The target was a transcriptional repressor from the Terrabacteria group.

Target sequence: MKRNTVQKQIILEAIRKLDSHPTVDEVYEEVHELHPSISKVTVYRDLYQLADNHDIQRVMLPGELARYDTRLDHHYHFKCKVCGAIFDINADDVADEAAMDKKVEQKYGFKVDKHDVTFLGICPNCQKKLST

Starting minibinder sequence: GNEEELVAEYEEEKAKEYVKRLKRIKEEESDETVFSEMKKVLKEALKEGIPFSEDDADEILDIIMKLRPRVSPEQVEELMKILIEIFDKSEELQ

The two are predicted to dock like this:
């Protein structure tokens, strides 16, 4: 019980240090560098448990394995199709989320619990490279 | 005692048997059937309650992750969830 708590803190610190939306492989490599005794399956299990407990966010992008983020507030993502970089988008900057959910409920009769938005395109850095 | 050693040896043998079955499925099944066959075997192991060592669980993890080009990411995540459940139960027994 206490051992699992320490391991989970190590994993949380690794996600924060990577300062991105790391994959499980990237989290494992960071953890392994400092804590080689922690197995890959243990890192996977702990990431899964942390996400299930809502201590981290599991980010599921189309056609990709899970990525992880310590940012817990609801937000959107952008993926650059050229470089693969993932960016956060504050939902309030671009959408009225409640109005979106309500329109879906009114038009189609569903009950909406949540929605996610992922934009796909070309980031500013890649646009510059392509224009040269 | 000796009984505990015999139980541990039996459980270790069964775990190795599951690892061998999963390796065979990866190597021999088509892309269309590999997910369902892997899932069936992992569910069987979960039901039987055979404890997997960390080394065995890592080996199964490697097998599952090597399926990535042949199956959808969602299917990989589903197999991973079952493996993690087996491993959690194994840790509770130890």
């Amino acid at each position: 019980m206490k051992r699992n708590t320490v391991q989970k803190q190590i994993i949380l610190e690794a996600i924060r240090k990577l300062d991105s939306h790391p994959t499980v492989d990237e989290v494992y490599e960071e953890v392994h560098e400092l804590h080689p005794s922690i197995s890959k399956v243990t890192v996977y299990r702990d990431l899964y448990q942390l996400a299930d407990n809502h201590d981290i966010q599991r980010v599921m992008l189309p056609g990709e394995l899970a990525r992880y983020d310590t940012r817990l507030d609801h937000h959107y993502h952008f993926k650059c199709k050229v470089c693969g970089a993932i960016f956060d988008i504050n939902a309030d900057d671009v959408a009225d989320e409640a109005a979106m959910d309500k329109k879906v409920e009114q038009k189609y009769g569903f009950k909406v619990d949540k929605h996610d938005v992922t934009f796909l395109g070309i980031c500013p850095n890649c646009q510059k490279k392509l224009s040269t | 005692g000796n009984e505990e050693e015999l139980v541990a040896e039996y459980e270790e043998e069964k775990a190795k048997e599951y690892v061998k079955r999963l390796k065979r499925i990866k190597e021999e099944e088509s892309d269309e059937t590999v997910f369902s066959e892997m899932k069936k075997v992992l569910k069987e192991a979960l039901k039987e309650g055979i404890p997997f060592s960390e080394d065995d669980a890592d080996e199964i993890l490697d097998i599952i992750m090597k399926l990535r080009p042949r199956v959808s990411p969602e299917q990989v995540e589903e197999l991973m969830k079952i493996l993690i459940e087996i491993f959690d139960k194994s840790e509770e027994l130890q």

All structures and outcomes described here were computed predictions, and none was measured in the laboratory.

The first step, D58L with P73Y, was flagged as far looser in predicted binding than the starting design, which remained the running best. Binder D58 had hydrogen-bonded to the backbone of target V41, and binder P73 had rested against the target's G63–L65 loop. Leucine cannot make that side-chain bond, and tyrosine may have crowded the loop, but the mutant could not be placed reliably enough to tell.

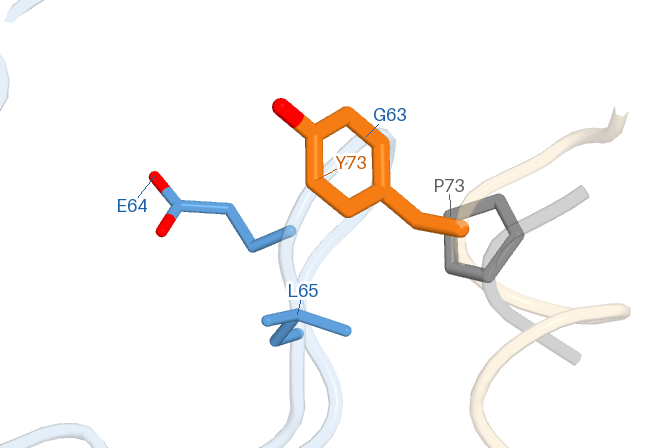
P73Y beside target G63, E64 and L65, with the old side chain in gray, the new one in orange and target residues in blue. In every panel, a dashed line is a polar contact in that particular model; the discussion ignores those that don't recur across predictions.

Predicted affinity following A57F, D58L and F87Y turned out lower. F57 reached target Y44 as well as V41, but L58 gave up the bond to the V41 backbone, and Y87 lost contact with target R45. Binder E54 also lost its hydrogen bonds to target S39 and T42. Extra hydrophobic contact apparently did not repay these losses.

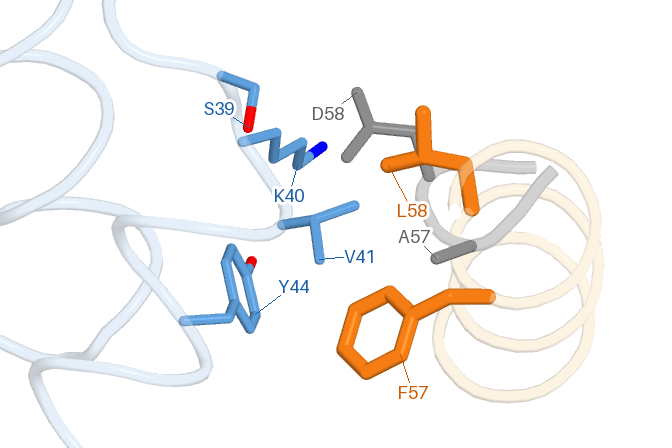
D58L and A57F beside target S39, K40, V41 and Y44.

With the running best as reference, modelled affinity increased following D31P and V76I, and both were carried forward. I76, in binder helix 4, kept the contact with target L65 and may have covered it better with its extra carbon. Position 31, in helix 2, made no lasting target contact before or after. Binder D62 gained a salt bridge to target K40, though neither mutation could be credited alone.

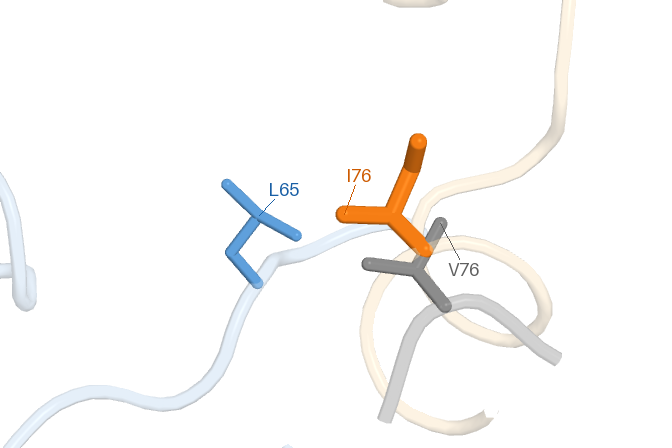
V76I beside target L65.

D62E, E74Y and F87T rendered the binder much less potent in predicted binding. E62 preserved the salt bridge to target K40, while Y74 traded a hydrogen bond to the target's G63 backbone for contact with M60. T87 only grazed target V41 and R45, where phenylalanine had packed, suggesting that threonine was too small for this surface.

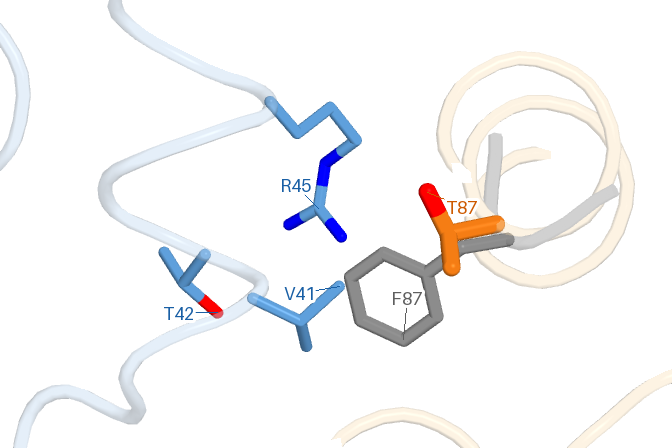
F87T beside target V41, T42 and R45.

Relative to the running best, R68K with I84Y was predicted to bind better, and the pair was kept. Y84 met the same target residues as isoleucine, Y44, R45 and Y48, but its ring plausibly suited that aromatic patch better. In the binder's loop, K68 lay against target L65 in place of arginine's salt bridge to D25. Binder L83 and F87 also gained contacts with target V41 and T42, respectively.

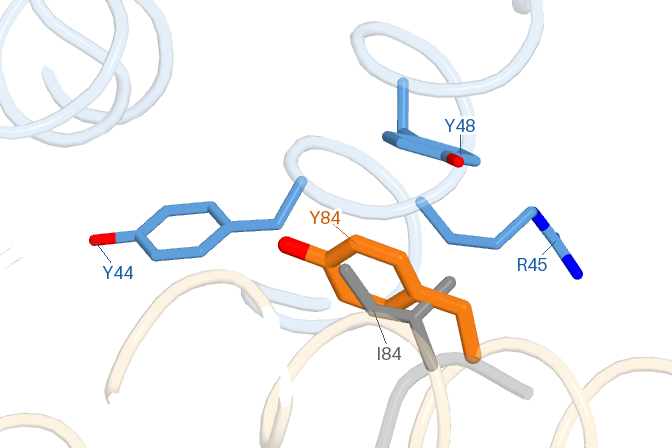
I84Y beside target Y44, R45 and Y48.

Y84H with E91P was flagged as much looser in the predictions than the running best. H84 formed hydrogen bonds with target Y44 and D52, but of tyrosine's packing partners it retained only Y48. P91 abandoned glutamate's salt bridge to target R45 and its contact with R3, and may also have disturbed the end of helix 4. Both positions thus let go of R45.

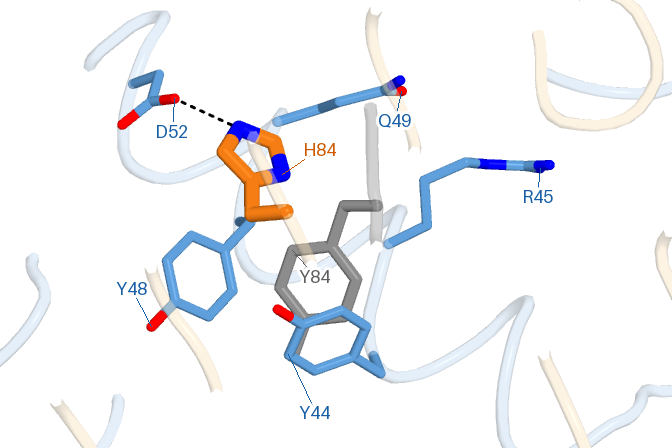
Y84H beside target Y44, R45, Y48, Q49 and D52.

Computed affinity following K26V and I60L turned out essentially unchanged, and neither was adopted. Binder position 26, in a loop, and position 60, in helix 3, had no persistent contact with the target in either version, consistent with the neutral result.

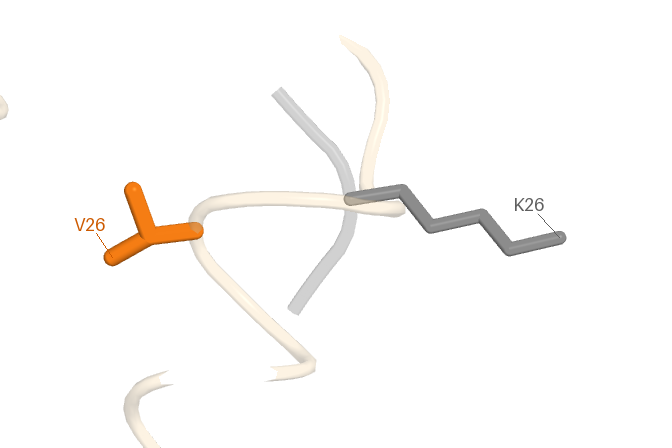
K26V, with the old binder laid onto the new pose and no target residue close enough to draw.

Against the running best, predicted affinity for the target decreased following P73E and I76S. Both original side chains had held the start of helix 4 against the target loop around L65. E73 merely brushed target M60, S76 had no stable partner, and binder E77 lost its hydrogen bond to the target's A66 backbone. This loop appeared to prefer nonpolar partners at 73 and 76.

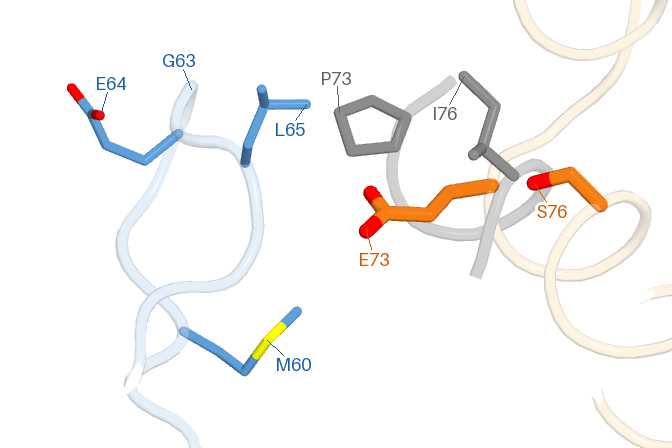
P73E and I76S beside target M60, G63, E64 and L65.

Y84F and E91R made the design a less potent binder in the predictions. F84 kept tyrosine's packing partners and added target V41, so its contacts revealed no obvious defect. R91 hydrogen-bonded to target N4, but put a positive charge near target R45 where glutamate had formed a salt bridge. Repulsion was a plausible cause, though this step did not separate it from the missing hydroxyl.

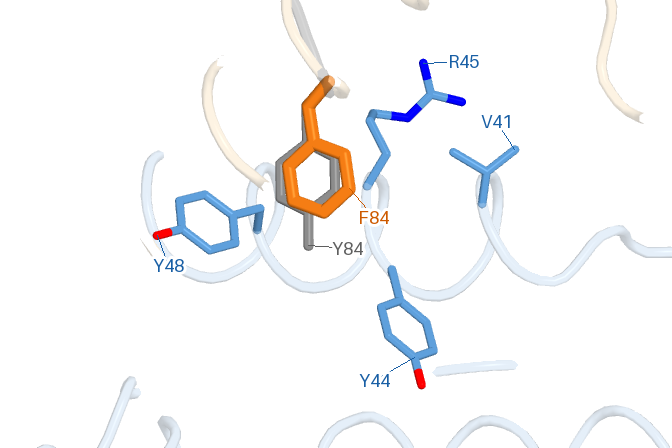
Y84F beside target V41, Y44, R45 and Y48.

Compared with the running best, the combination of E54I, K81R and D88N was expected to bind worse. I54 touched target V41 instead of S39 and lost the hydrogen bond to T42. Neutral N88 gave up both the salt bridge to target R45 and the hydrogen bond to Q49. R81 left target Y48 to pair with D52, a gain perhaps offset by its closeness to the target's positively charged R58.

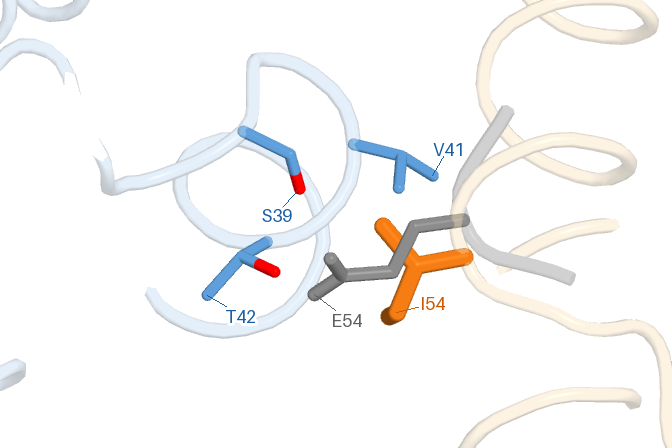
E54I beside target S39, V41 and T42.

The design carrying A57L, I63Y and K81P was flagged as tighter in predicted binding and became the running best. L57, in helix 3, offered target V41 more hydrophobic surface than alanine had. P81 kept the contact with target Y48 and removed a positive charge from the vicinity of target R58, which may have outweighed proline's usual cost in a helix. Binder position 63 stayed out of the interface. Binder E54 and E74 regained hydrogen bonds to target S39 and G63, respectively, but each mutation's share of the benefit remained unknown.

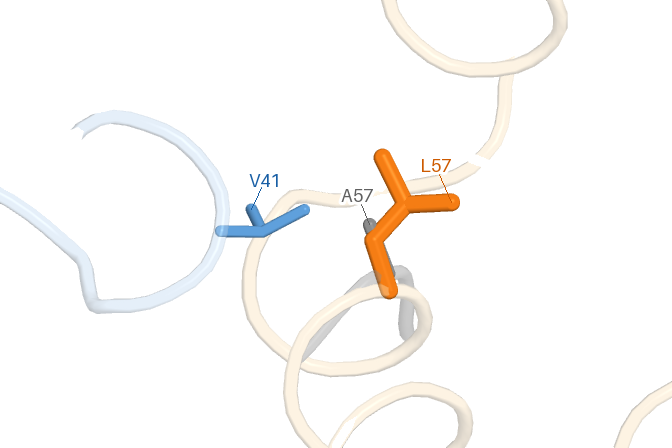
A57L beside target V41.

Modelled affinity following E74L, Y84F and F87L came out lower. L74 could not keep the hydrogen bond to the target's G63 backbone, and the smaller L87 no longer reached target T42. F84 again preserved the packing around target Y44, R45 and Y48. It had now appeared in two less favorable designs, which hinted at a role for the tyrosine hydroxyl without establishing one.

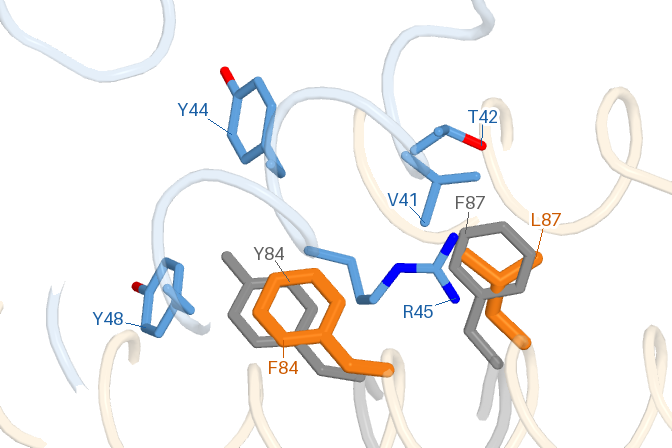
Y84F and F87L beside target V41, T42, Y44, R45 and Y48.

With the running best as reference, computed affinity decreased sharply following E54L, E77R and E91T. L54 still touched target S39 but no longer hydrogen-bonded to it. R77 bonded to the backbone of target E64 instead of A66, and T91 lost the salt bridge to target R45. Removing three acidic side chains and adding a basic one probably suited this target's lysine- and arginine-bearing face poorly.

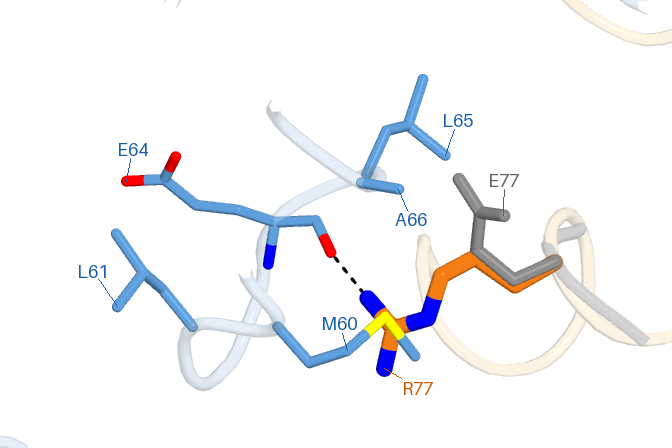
E77R beside target M60, L61, E64, L65 and A66.

Y84D and F87Q rendered the binder far less potent in modelled binding. The two rings had together covered the target helix at V41, T42, Y44, R45 and Y48. No trustworthy arrangement of the mutant complex emerged, so its contacts were unknown, but smaller polar side chains presumably stripped away the hydrophobic center of the interface.

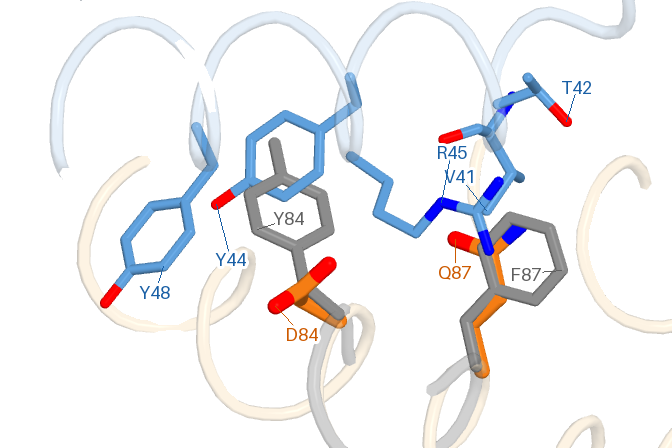
F87Q and Y84D beside target V41, T42, Y44, R45 and Y48.

Relative to the running best, K68H with L83Y was predicted to bind much worse. H68 still lay against target L65, whereas Y83 scarcely reached target V41, which leucine had contacted. Binder D58 also lost its bond to the V41 backbone. The bulkier tyrosine may have shifted the binder's helices, but the contacts did not fully explain so large a drop.

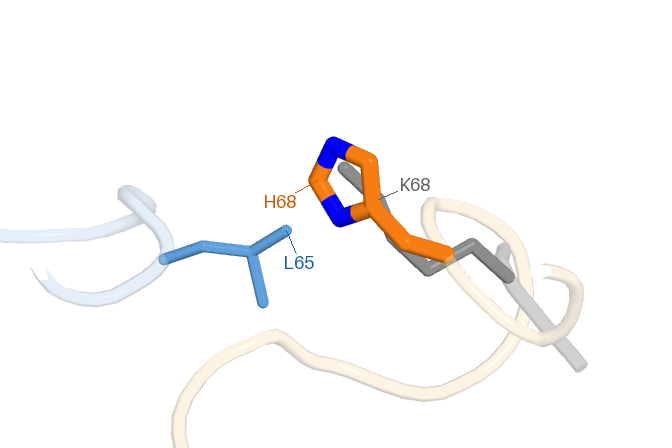
K68H beside target L65.

D62Q with Y84H was flagged as looser in computed binding than the running best. Uncharged Q62 forfeited the salt bridge to target K40. H84 stayed against target Y44 and Y48 but, as in the earlier histidine variant, lost R45. Either loss could have contributed, as could the disappearance of binder D58's bond to the target's V41 backbone.

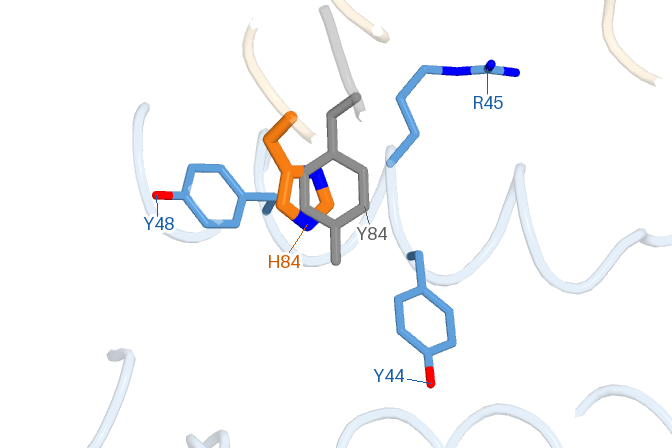
Y84H beside target Y44, R45 and Y48.

Predicted affinity following L61F, D62M and F87I turned out far lower. F61 exchanged target V41 for V24, M62 dropped the salt bridge to target K40, and I87 touched target Y44 in place of T42. Binder D88 also lost its bonds to target R45 and Q49, suggesting that the reshaped hydrophobic surface had unseated nearby polar pairs.

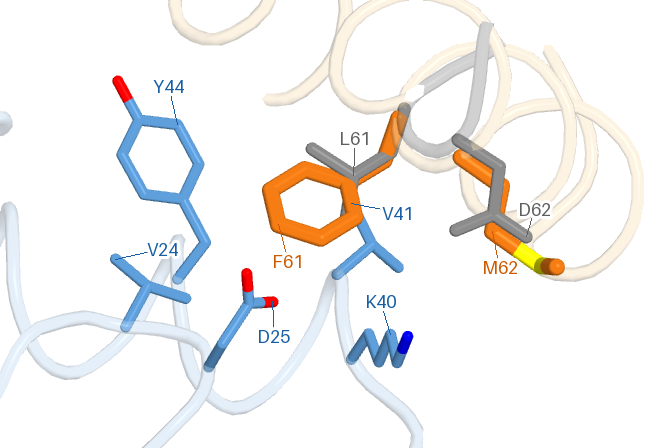
L61F and D62M beside target V24, D25, K40, V41 and Y44.

Against the running best, modelled affinity fell steeply following L61V and F87I. The shorter V61 no longer reached target V41, and I87 lost target T42. Target R45 also lost its packing with binder Y84 and its salt bridge with binder D88. Hydrophobicity alone seemed insufficient at this pair of positions, where length and shape probably mattered too.

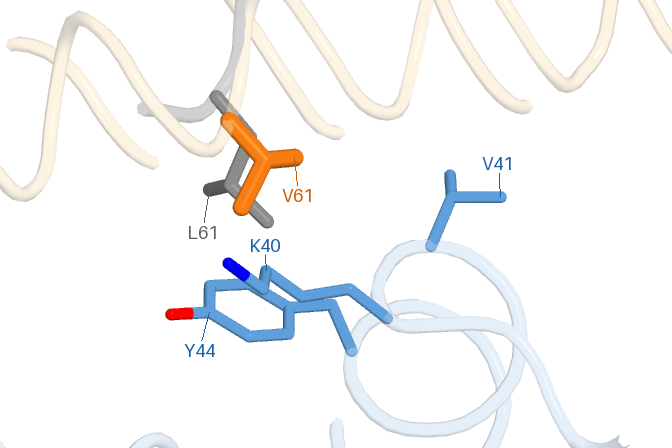
L61V beside target K40, V41 and Y44.

The best design overall came from the step that introduced A57L, I63Y and K81P, on top of D31P, V76I, R68K and I84Y. It was predicted to bind far better than the starting design, and its interface was modelled with confidence.

Final sequence: GNEEELVAEYEEEKAKEYVKRLKRIKEEESPETVFSEMKKVLKEALKEGIPFSEDDLDEILDYIMKLKPRVSPEQIEELMPILYEIFDKSEELQ

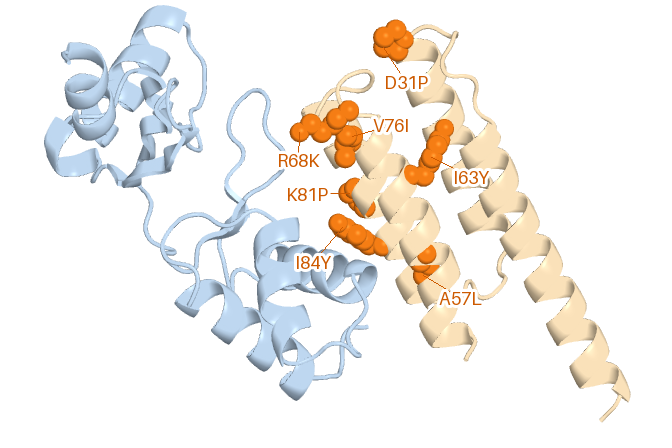
The whole final complex, with the target in pale blue, the binder in pale orange and side chains that differ from the start as orange spheres.

The predictions favored a closely fitted hydrophobic center over the target's K40–Q49 helix. Binder L57, L61 and L83 gathered around target V41, binder F87 covered V41, T42 and R45, and binder Y84 lay against Y44, R45 and Y48, with P81 also touching Y48. At the target's L65 loop they favored nonpolar side chains such as binder P73 and I76, supported by M65 and K68. Around these patches they favored acidic binder residues: D62 for target K40, D88 and E91 for target R45, E54 for target S39, and D58, E74 and E77 for the target backbone at V41, G63 and A66, respectively.

The predictions disfavored designs that neutralized or reversed those charges, put small or polar residues at binder positions 76, 84 or 87, resized L61, or placed tyrosine at 73 or 83. Every design that replaced F87 or Y84 fared worse, even with another aromatic ring. Because mutations always came in groups, these preferences were inferences, best supported where they recurred: full aromatic coverage of the target helix, with acidic partners for its K40 and R45.